# Fitting a minibinder to a charged patch on an archaeal phosphoribosyltransferase

Charged side chains are comfortable in water, and a binder that covers them has to offer something in exchange. That is the problem posed by this site on an archaeal hypoxanthine/guanine phosphoribosyltransferase, where aspartate-rich loops run beside helices bearing a mixture of basic, polar and greasy residues.

The target sequence: MSKLLEESLKTCPIVKRGEYHYFIHPISDGVPLVEPELLRDVSTRVIKMIDTDVDKIVTAEAMGIPIVTAVSIATDIPYVIMRKREYLLEGEIPVHQETGYSKGELYLNGINKGDKVIILDDVISTGGTLVAIINALKRAGADIKDVLCIIDRGNGQNIVEEKTGYKVKTIVKIEVVDGKVNILE

The starting minibinder, 92 residues long: DKEVEEMKKEVAKGTAESLKKIIDFVERKEKEHGLNGLAKVLEKLAEEADKSGSSDEITQFVTNAKNAKSKKGVERFKRVMKRRKAYAEANQ

Modelled complex:
Amino acid sequence: MSKLLEESLKTCPIVKRGEYHYFIHPISDGVPLVEPELLRDVSTRVIKMIDTDVDKIVTAEAMGIPIVTAVSIATDIPYVIMRKREYLLEGEIPVHQETGYSKGELYLNGINKGDKVIILDDVISTGGTLVAIINALKRAGADIKDVLCIIDRGNGQNIVEEKTGYKVKTIVKIEVVDGKVNILE
Amino acid sequence: DKEVEEMKKEVAKGTAESLKKIIDFVERKEKEHGLNGLAKVLEKLAEEADKSGSSDEITQFVTNAKNAKSKKGVERFKRVMKRRKAYAEANQ
């Protein structure tokens, strides 16, 4: 029996950019419309899959935010958002620092040593961003209890586990073939 | 045990009225035994929610209750329960 997430992925638009086909979906893009029912479906599945007995949820802007907000309201767990903007606060940690501090980096605030955290994000593809997020949280001294992305569209889970030792949980695995989203589960 | 079987039936129904009954049950039992003392019952309710495909609201509630183990987690769940009870009463 299909779920709202899977059904919406089967019907979402796909656009071509150069040689690449990209799906456009409310979870990954916030486009065309984020329905409350979809957020309820996703947040329920997240809550069933993670250890919710934690201190904080960590996500990155932009499309991690609706997901973590729905989970936070349901669980009363606070969250932090890694932002693309520096705030220059004491204890702020740049993400991707080992890559030469390039433009468009993320900045982590609001995590204390010993915090039990869950990383929750919308999509994993290559895993590179998630590796950087995990490393930044380890530098902050966080205790990472779970890592979950809603949509898996690549082989980034293997890369993240190889480089960090953390397994990434996902709700749905997909591929885009001949202009269509196929659900691989 | 009769009361637990009744609550499993309410989980399977998946209605707003069912959620209210489940909240009242968990609140009363938490006061009597503590949330950790209710762990086996909460597992059974969470399993029923999975099996029956219950509403998102019921599934989230019983799962949050089941997962609350630490002192901090239990206090967090009790806040969630209080707020959901207030919503149910306001919609009477």

All structures and outcomes here are computed, with effects on binding judged from modelled complexes and not from measurements.

At the start, binder helix 4 lies against the target's R40, T44, I47 and K48. The loop that follows meets target D53, and helix 5 reaches the target's D55 and its T75–I77 stretch. Each mutant is built on and compared with the working design, the best so far. Substitutions always refer to the binder.

## 1. What does D56→S/T63→I do to helix 4?

The pair is predicted to impair binding. Serine keeps the hydrogen bond to target T44 but loses the aspartate's packing against target R40 and T44. Isoleucine still rests on target I47 and adds K48, while binder N64 picks up target T75. The shorter side chain at 56 may cost more than these additions return, though the two substitutions cannot be separated.

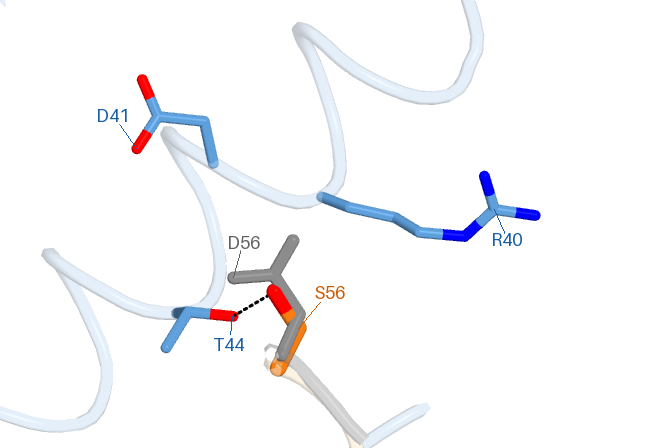
D56→S beside target R40, D41 and T44, with the old side chain gray, the new one orange and target residues blue. Here and below, any dashes link polar atoms that lie close in one sampled model; only those that persist from model to model count as bonds in the text.

## 2. How does D56→E/N67→D/K72→Y fare?

The calculation strongly disfavors it, and finds no reliable placement for the binder. In the working design, D56 and N67 hydrogen-bond to target T44 and T52, and K72 forms a salt bridge with target D55. Removing a positive charge and adding a negative one near the acidic loop is a plausible cause, but there are no new contacts to inspect.

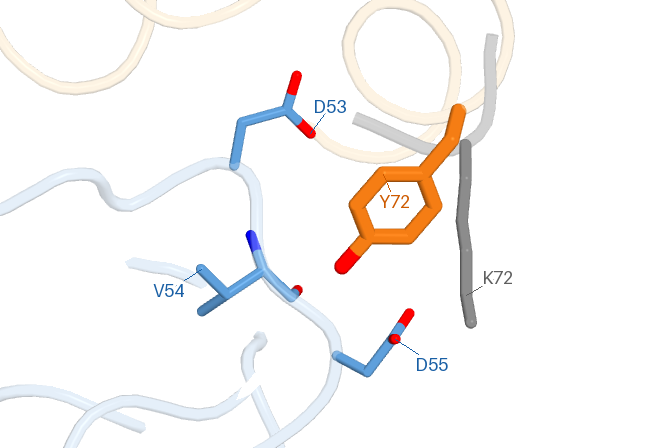
K72→Y, laid onto the earlier design's pose, with target D53, V54 and D55.

## 3. What follows from Q60→L?

A large predicted loss. In the middle of helix 4, glutamine both lies against target T44 and I47 and hydrogen-bonds to S43 and T44. Leucine keeps the packing and extends it to target A74, but cannot make those bonds. Binder D56 also loses its hold on target T44. Covering these hydroxyls without a polar partner is probably expensive.

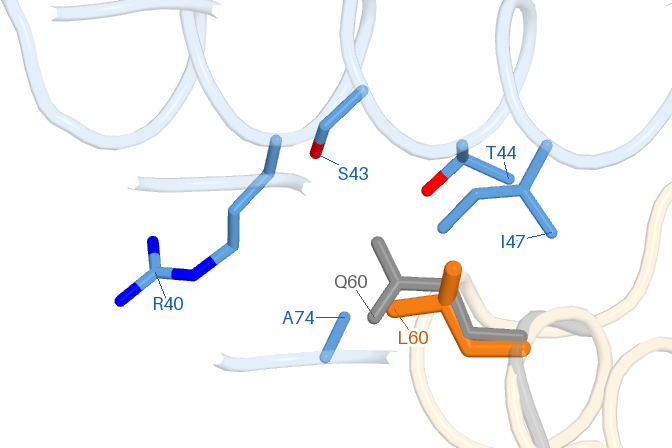
Q60→L among target R40, S43, T44, I47 and A74.

## 4. Where does N64→F/S70→A lead?

This mutant underperforms in silico. On helix 4, phenylalanine trades a hydrogen bond to the target's A74 backbone for contact with T52 and T75. In the loop, alanine keeps the backbone bond to target D53 but lacks serine's hydroxyl bond.

Binder R76 gains a bond to the target's D55 backbone, yet N67 lets go of target T52, and D56 and T59 lose some packing. The bulky ring may be nudging helix 4 out of place.

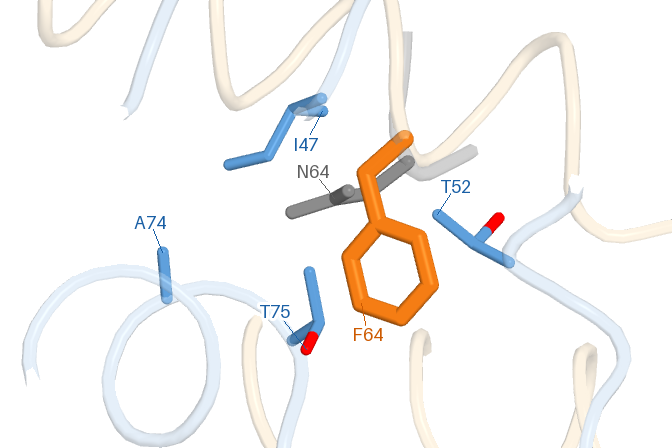
N64→F with target I47, T52, A74 and T75.

## 5. What changes with K69→R?

Arginine is predicted to improve binding. The lysine in this binder loop holds target D53 only through its backbone. Arginine keeps that bond and adds salt bridges with target D51 and D53, probably because its broad guanidinium group engages carboxylates more readily from here. K69→R enters the working design.

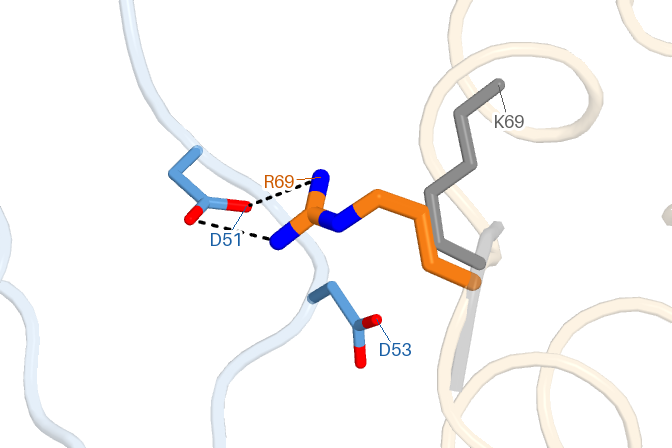
K69→R next to target D51 and D53.

## 6. What is the effect of S70→A/R79→Y?

The combination is expected to hurt badly, and the complex can no longer be modelled with confidence. It removes the loop hydroxyl that bonds to target D53 and the helix 5 charge that pairs with target D76. Mutant 4 stayed docked with S70→A, which casts suspicion on R79→Y or on losing both aspartate partners together.

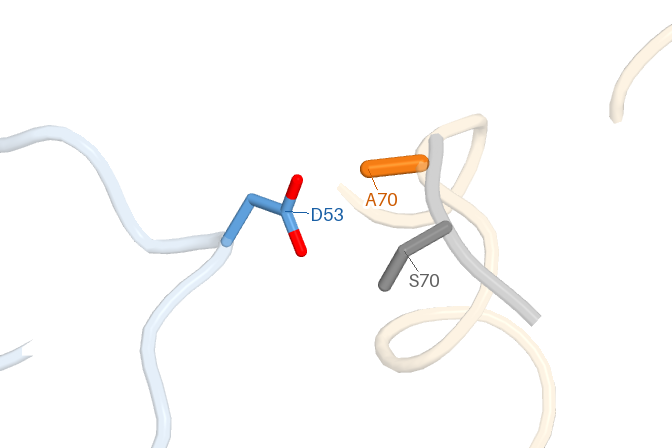
S70→A beside target D53.

## 7. How does the design respond to T59→K/R76→K?

With a steep predicted loss and no trustworthy binding pose. Binder T59 normally sits against target T44 and K48, so a lysine there could bring like charges together. Binder R76 hydrogen-bonds to the backbone of target V54 and D76 and lies along T75–I77, an arrangement lysine may not reproduce. Which substitution matters more is unresolved.

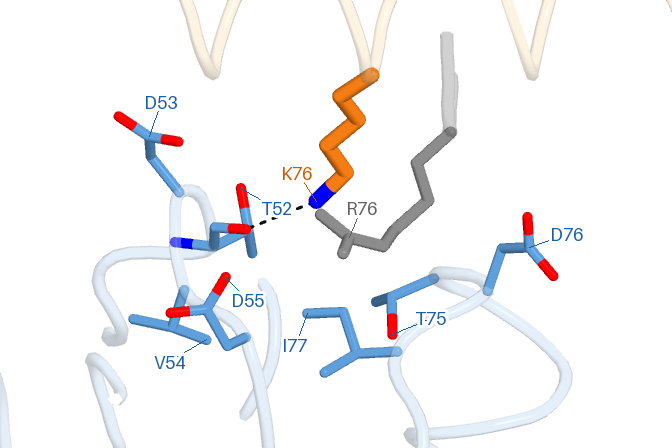
R76→K with target T52–D55 and T75–I77.

## 8. What happens with G53→N?

It is strongly disfavored by the calculation. The glycine, in the loop before helix 4, has no lasting contact with the target, while asparagine leans on the target's N-terminal M1. That added contact does not explain the loss.

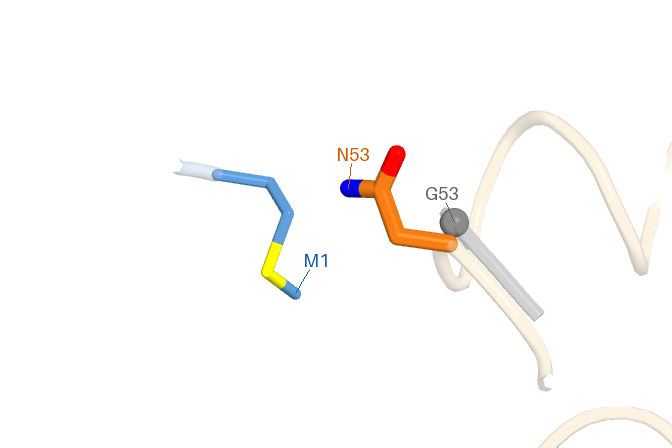
G53→N near target M1.

## 9. And K20→L/G53→N/R84→Y?

This mutant outperforms the working design in silico. Binder N53 now hydrogen-bonds to the backbone of target M1 as well as leaning on it. On helix 5, Y84 bonds to the backbone of target A74, which the arginine only grazed. Position 20, on helix 2, makes no steady target contact either way.

Binder R83 also engages target I73 and D76, and N64 meets target T75, while Q60 loses its bond to target S43 and R69 its salt bridge with target D53. Since G53→N alone was disfavored, the predicted gain seems to depend on one or both companions. All three are carried forward.

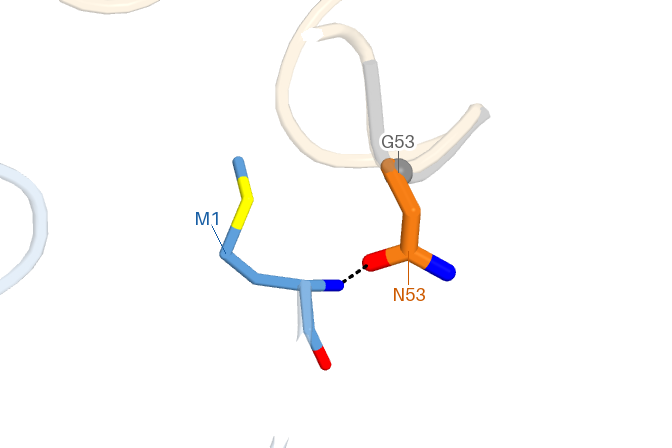
G53→N in this mutant, with target M1.

## 10. What does N67→Y bring?

A predicted loss. The asparagine, at the end of helix 4, hydrogen-bonds to target T52. Tyrosine gives that up and rests against target D51. A ring beside a carboxylate is probably a poor exchange for a well-placed amide.

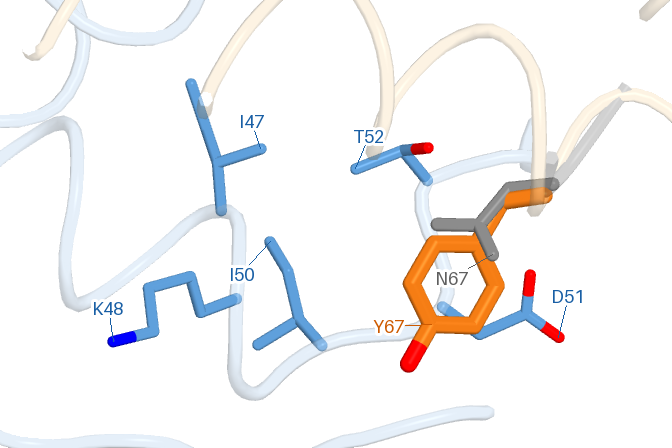
N67→Y with target I47, K48, I50, D51 and T52.

## 11. What comes of S55→G/R76→S/R79→F?

Binding is predicted to suffer greatly, with no dependable docked structure. The loop residue S55 only brushes target M1, but the two helix 5 arginines supply backbone hydrogen bonds and a salt bridge around target D76. As in mutant 6, an aromatic ring replaces R79, suggesting that this charge matters, although neither mutant isolates it.

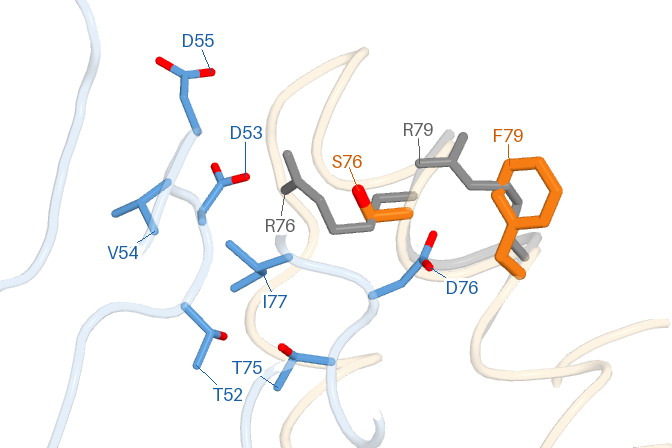
R76→S and R79→F with target T52–D55 and T75–I77.

## 12. How does S54→Y/Q60→E compare?

The calculation disfavors it. The loop serine's faint contact with target M1 disappears with tyrosine. Glutamate keeps the hydrogen bond to target T44 and the contact with I47, but no longer fits snugly against T44. Binder N53 and D56 lose their bonds to target M1 and T44, and R83 its packing on target D76. A charge may sit less comfortably at 60 than an amide, though the tyrosine could also be responsible.

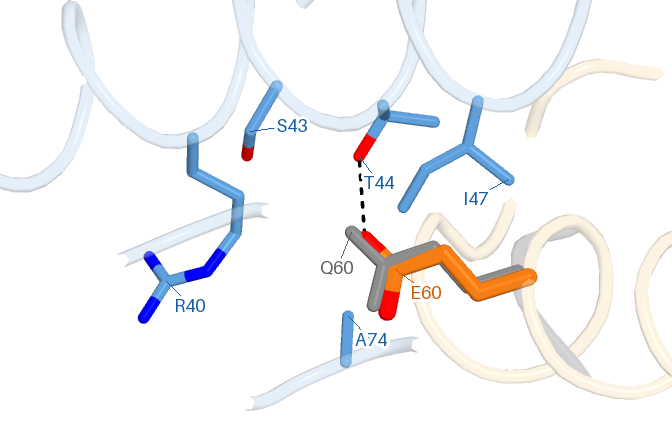
Q60→E among target R40, S43, T44, I47 and A74.

## 13. What about N64→Q/R76→A/V80→S?

Predicted binding is essentially unchanged, and the working design stays as it is. Q64 preserves the contacts with target A74 and T75, and S80 touches T75 as valine did. A76 gives up the arginine's backbone bonds and only skims target T75 and D76, while binder R79 settles against target D76.

Despite its many contacts, binder R76 is therefore dispensable in this setting. That shifts suspicion in mutants 7 and 11 toward the accompanying substitutions.

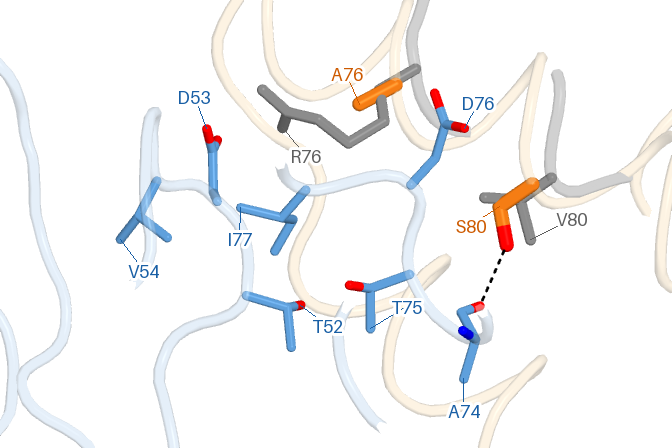
R76→A and V80→S with target T52–V54 and A74–I77.

## 14. What does N67→P/R69→N do?

It is predicted to impair binding severely. Proline loses the hydrogen bond to target T52 and may distort the end of helix 4. N69 keeps the backbone bond to target D53 but forfeits the salt bridge with D51.

Other contacts shuffle: binder D56, Q60 and T63 gain target R40, S43 and K48 respectively, while D56 and T59 loosen from target T44 and N53 from target M1. The gains apparently cannot offset a weaker grip on the acidic loop.

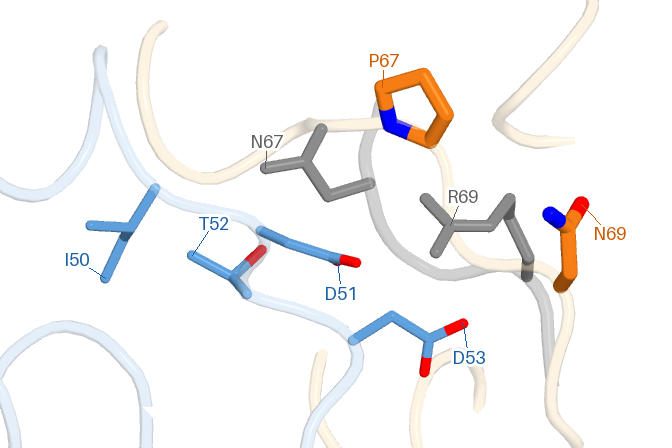
N67→P and R69→N along target I50–D53.

## 15. What difference does E57→K make?

Hardly any, according to the calculation, and it is not adopted. This helix 4 glutamate only grazes target R40, and lysine makes no sustained contact. Binder Q60 and R83 lose some packing against target T44 and D76. Tolerating a charge reversal suggests that position 57 is peripheral.

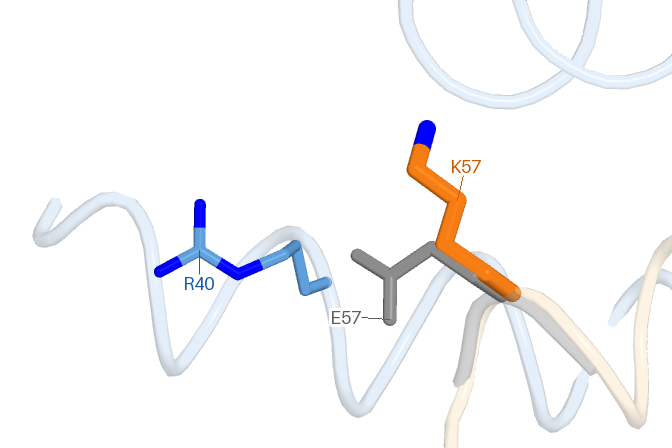
E57→K near target R40.

## 16. How does D56→N/N64→I turn out?

The pair is favored by the calculation. N56 keeps the hydrogen bond and packing at target T44 and also lies against R40. I64 gives up the bond to the target's A74 backbone but stays against T75, and binder R83 loses some packing on target D76.

A neutral amide may be cheaper to bury than aspartate, and isoleucine may suit the methyl group of target T75 without phenylalanine's bulk. Neither can be credited alone, and both join the working design.

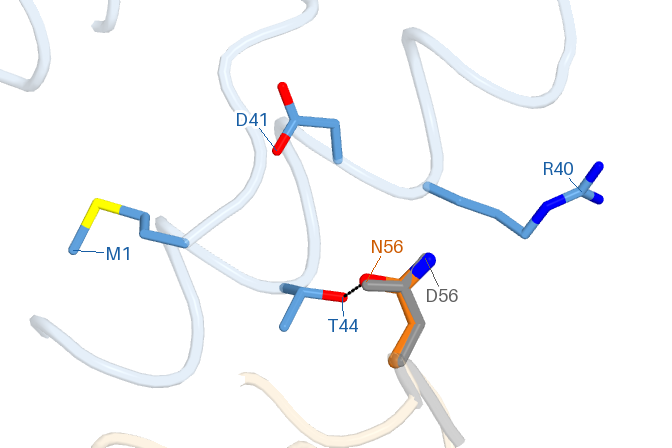
D56→N with target M1, R40, D41 and T44.

## 17. What is the result of Y84→F?

The two are about level in silico, so tyrosine stays. Without the hydroxyl, this helix 5 ring loses its hydrogen bond to the target's A74 backbone and makes only glancing contact. That bond appears to contribute little here, so it is unlikely to explain mutant 9 by itself.

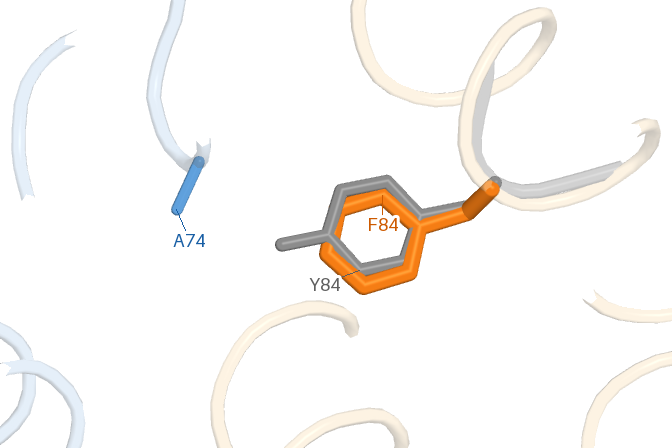
Y84→F beside target A74.

## What this target wants from a binder

The best design is mutant 16, carrying K20→L/G53→N/D56→N/N64→I/K69→R/R84→Y. It far outperforms the starting binder in silico, and its interface is predicted with confidence.

Its sequence: DKEVEEMKKEVAKGTAESLLKIIDFVERKEKEHGLNGLAKVLEKLAEEADKSNSSNEITQFVTIAKNARSKKGVERFKRVMKRYKAYAEANQ

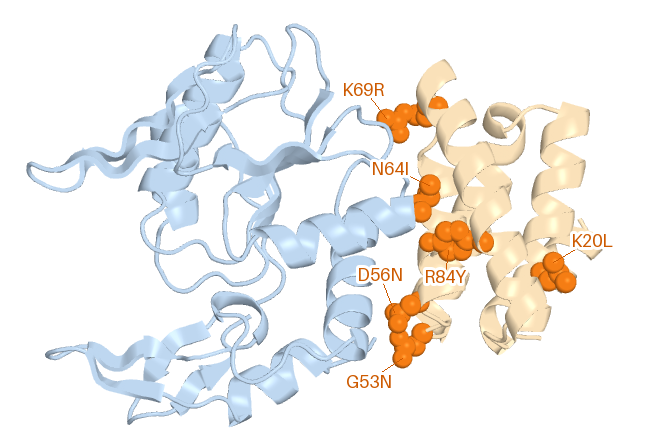
The final complex, with the target pale blue, the binder pale orange and side chains that differ from the start as orange spheres.

Along helix 4, the predictions favor neutral side chains that both fit closely and hydrogen-bond. Binder Q60 and N56 serve target T44, and N67 serves target T52. Binder T59 and T63 supply compact packing against the target helix, while isoleucine at 64 works, alongside N56, against target T75.

Opposite the aspartates, the predictions favor positive charge. The clearest case is binder R69, which pairs with target D51. Binder K72 meets target D55, R79 and R83 meet target D76, and S70 bonds to target D53, though their individual worth is not isolated. The same goes for binder D50's salt bridge with target K48.

The calculations argue against leucine at binder position 60, against losing the amide at 67, and against combinations that strip away partners for the aspartates. Positions 57, 76 and 80 and the hydroxyl at 84 look more forgiving. Asparagine at 53 is favored only in company, a reminder to judge each substitution in the design that will carry it.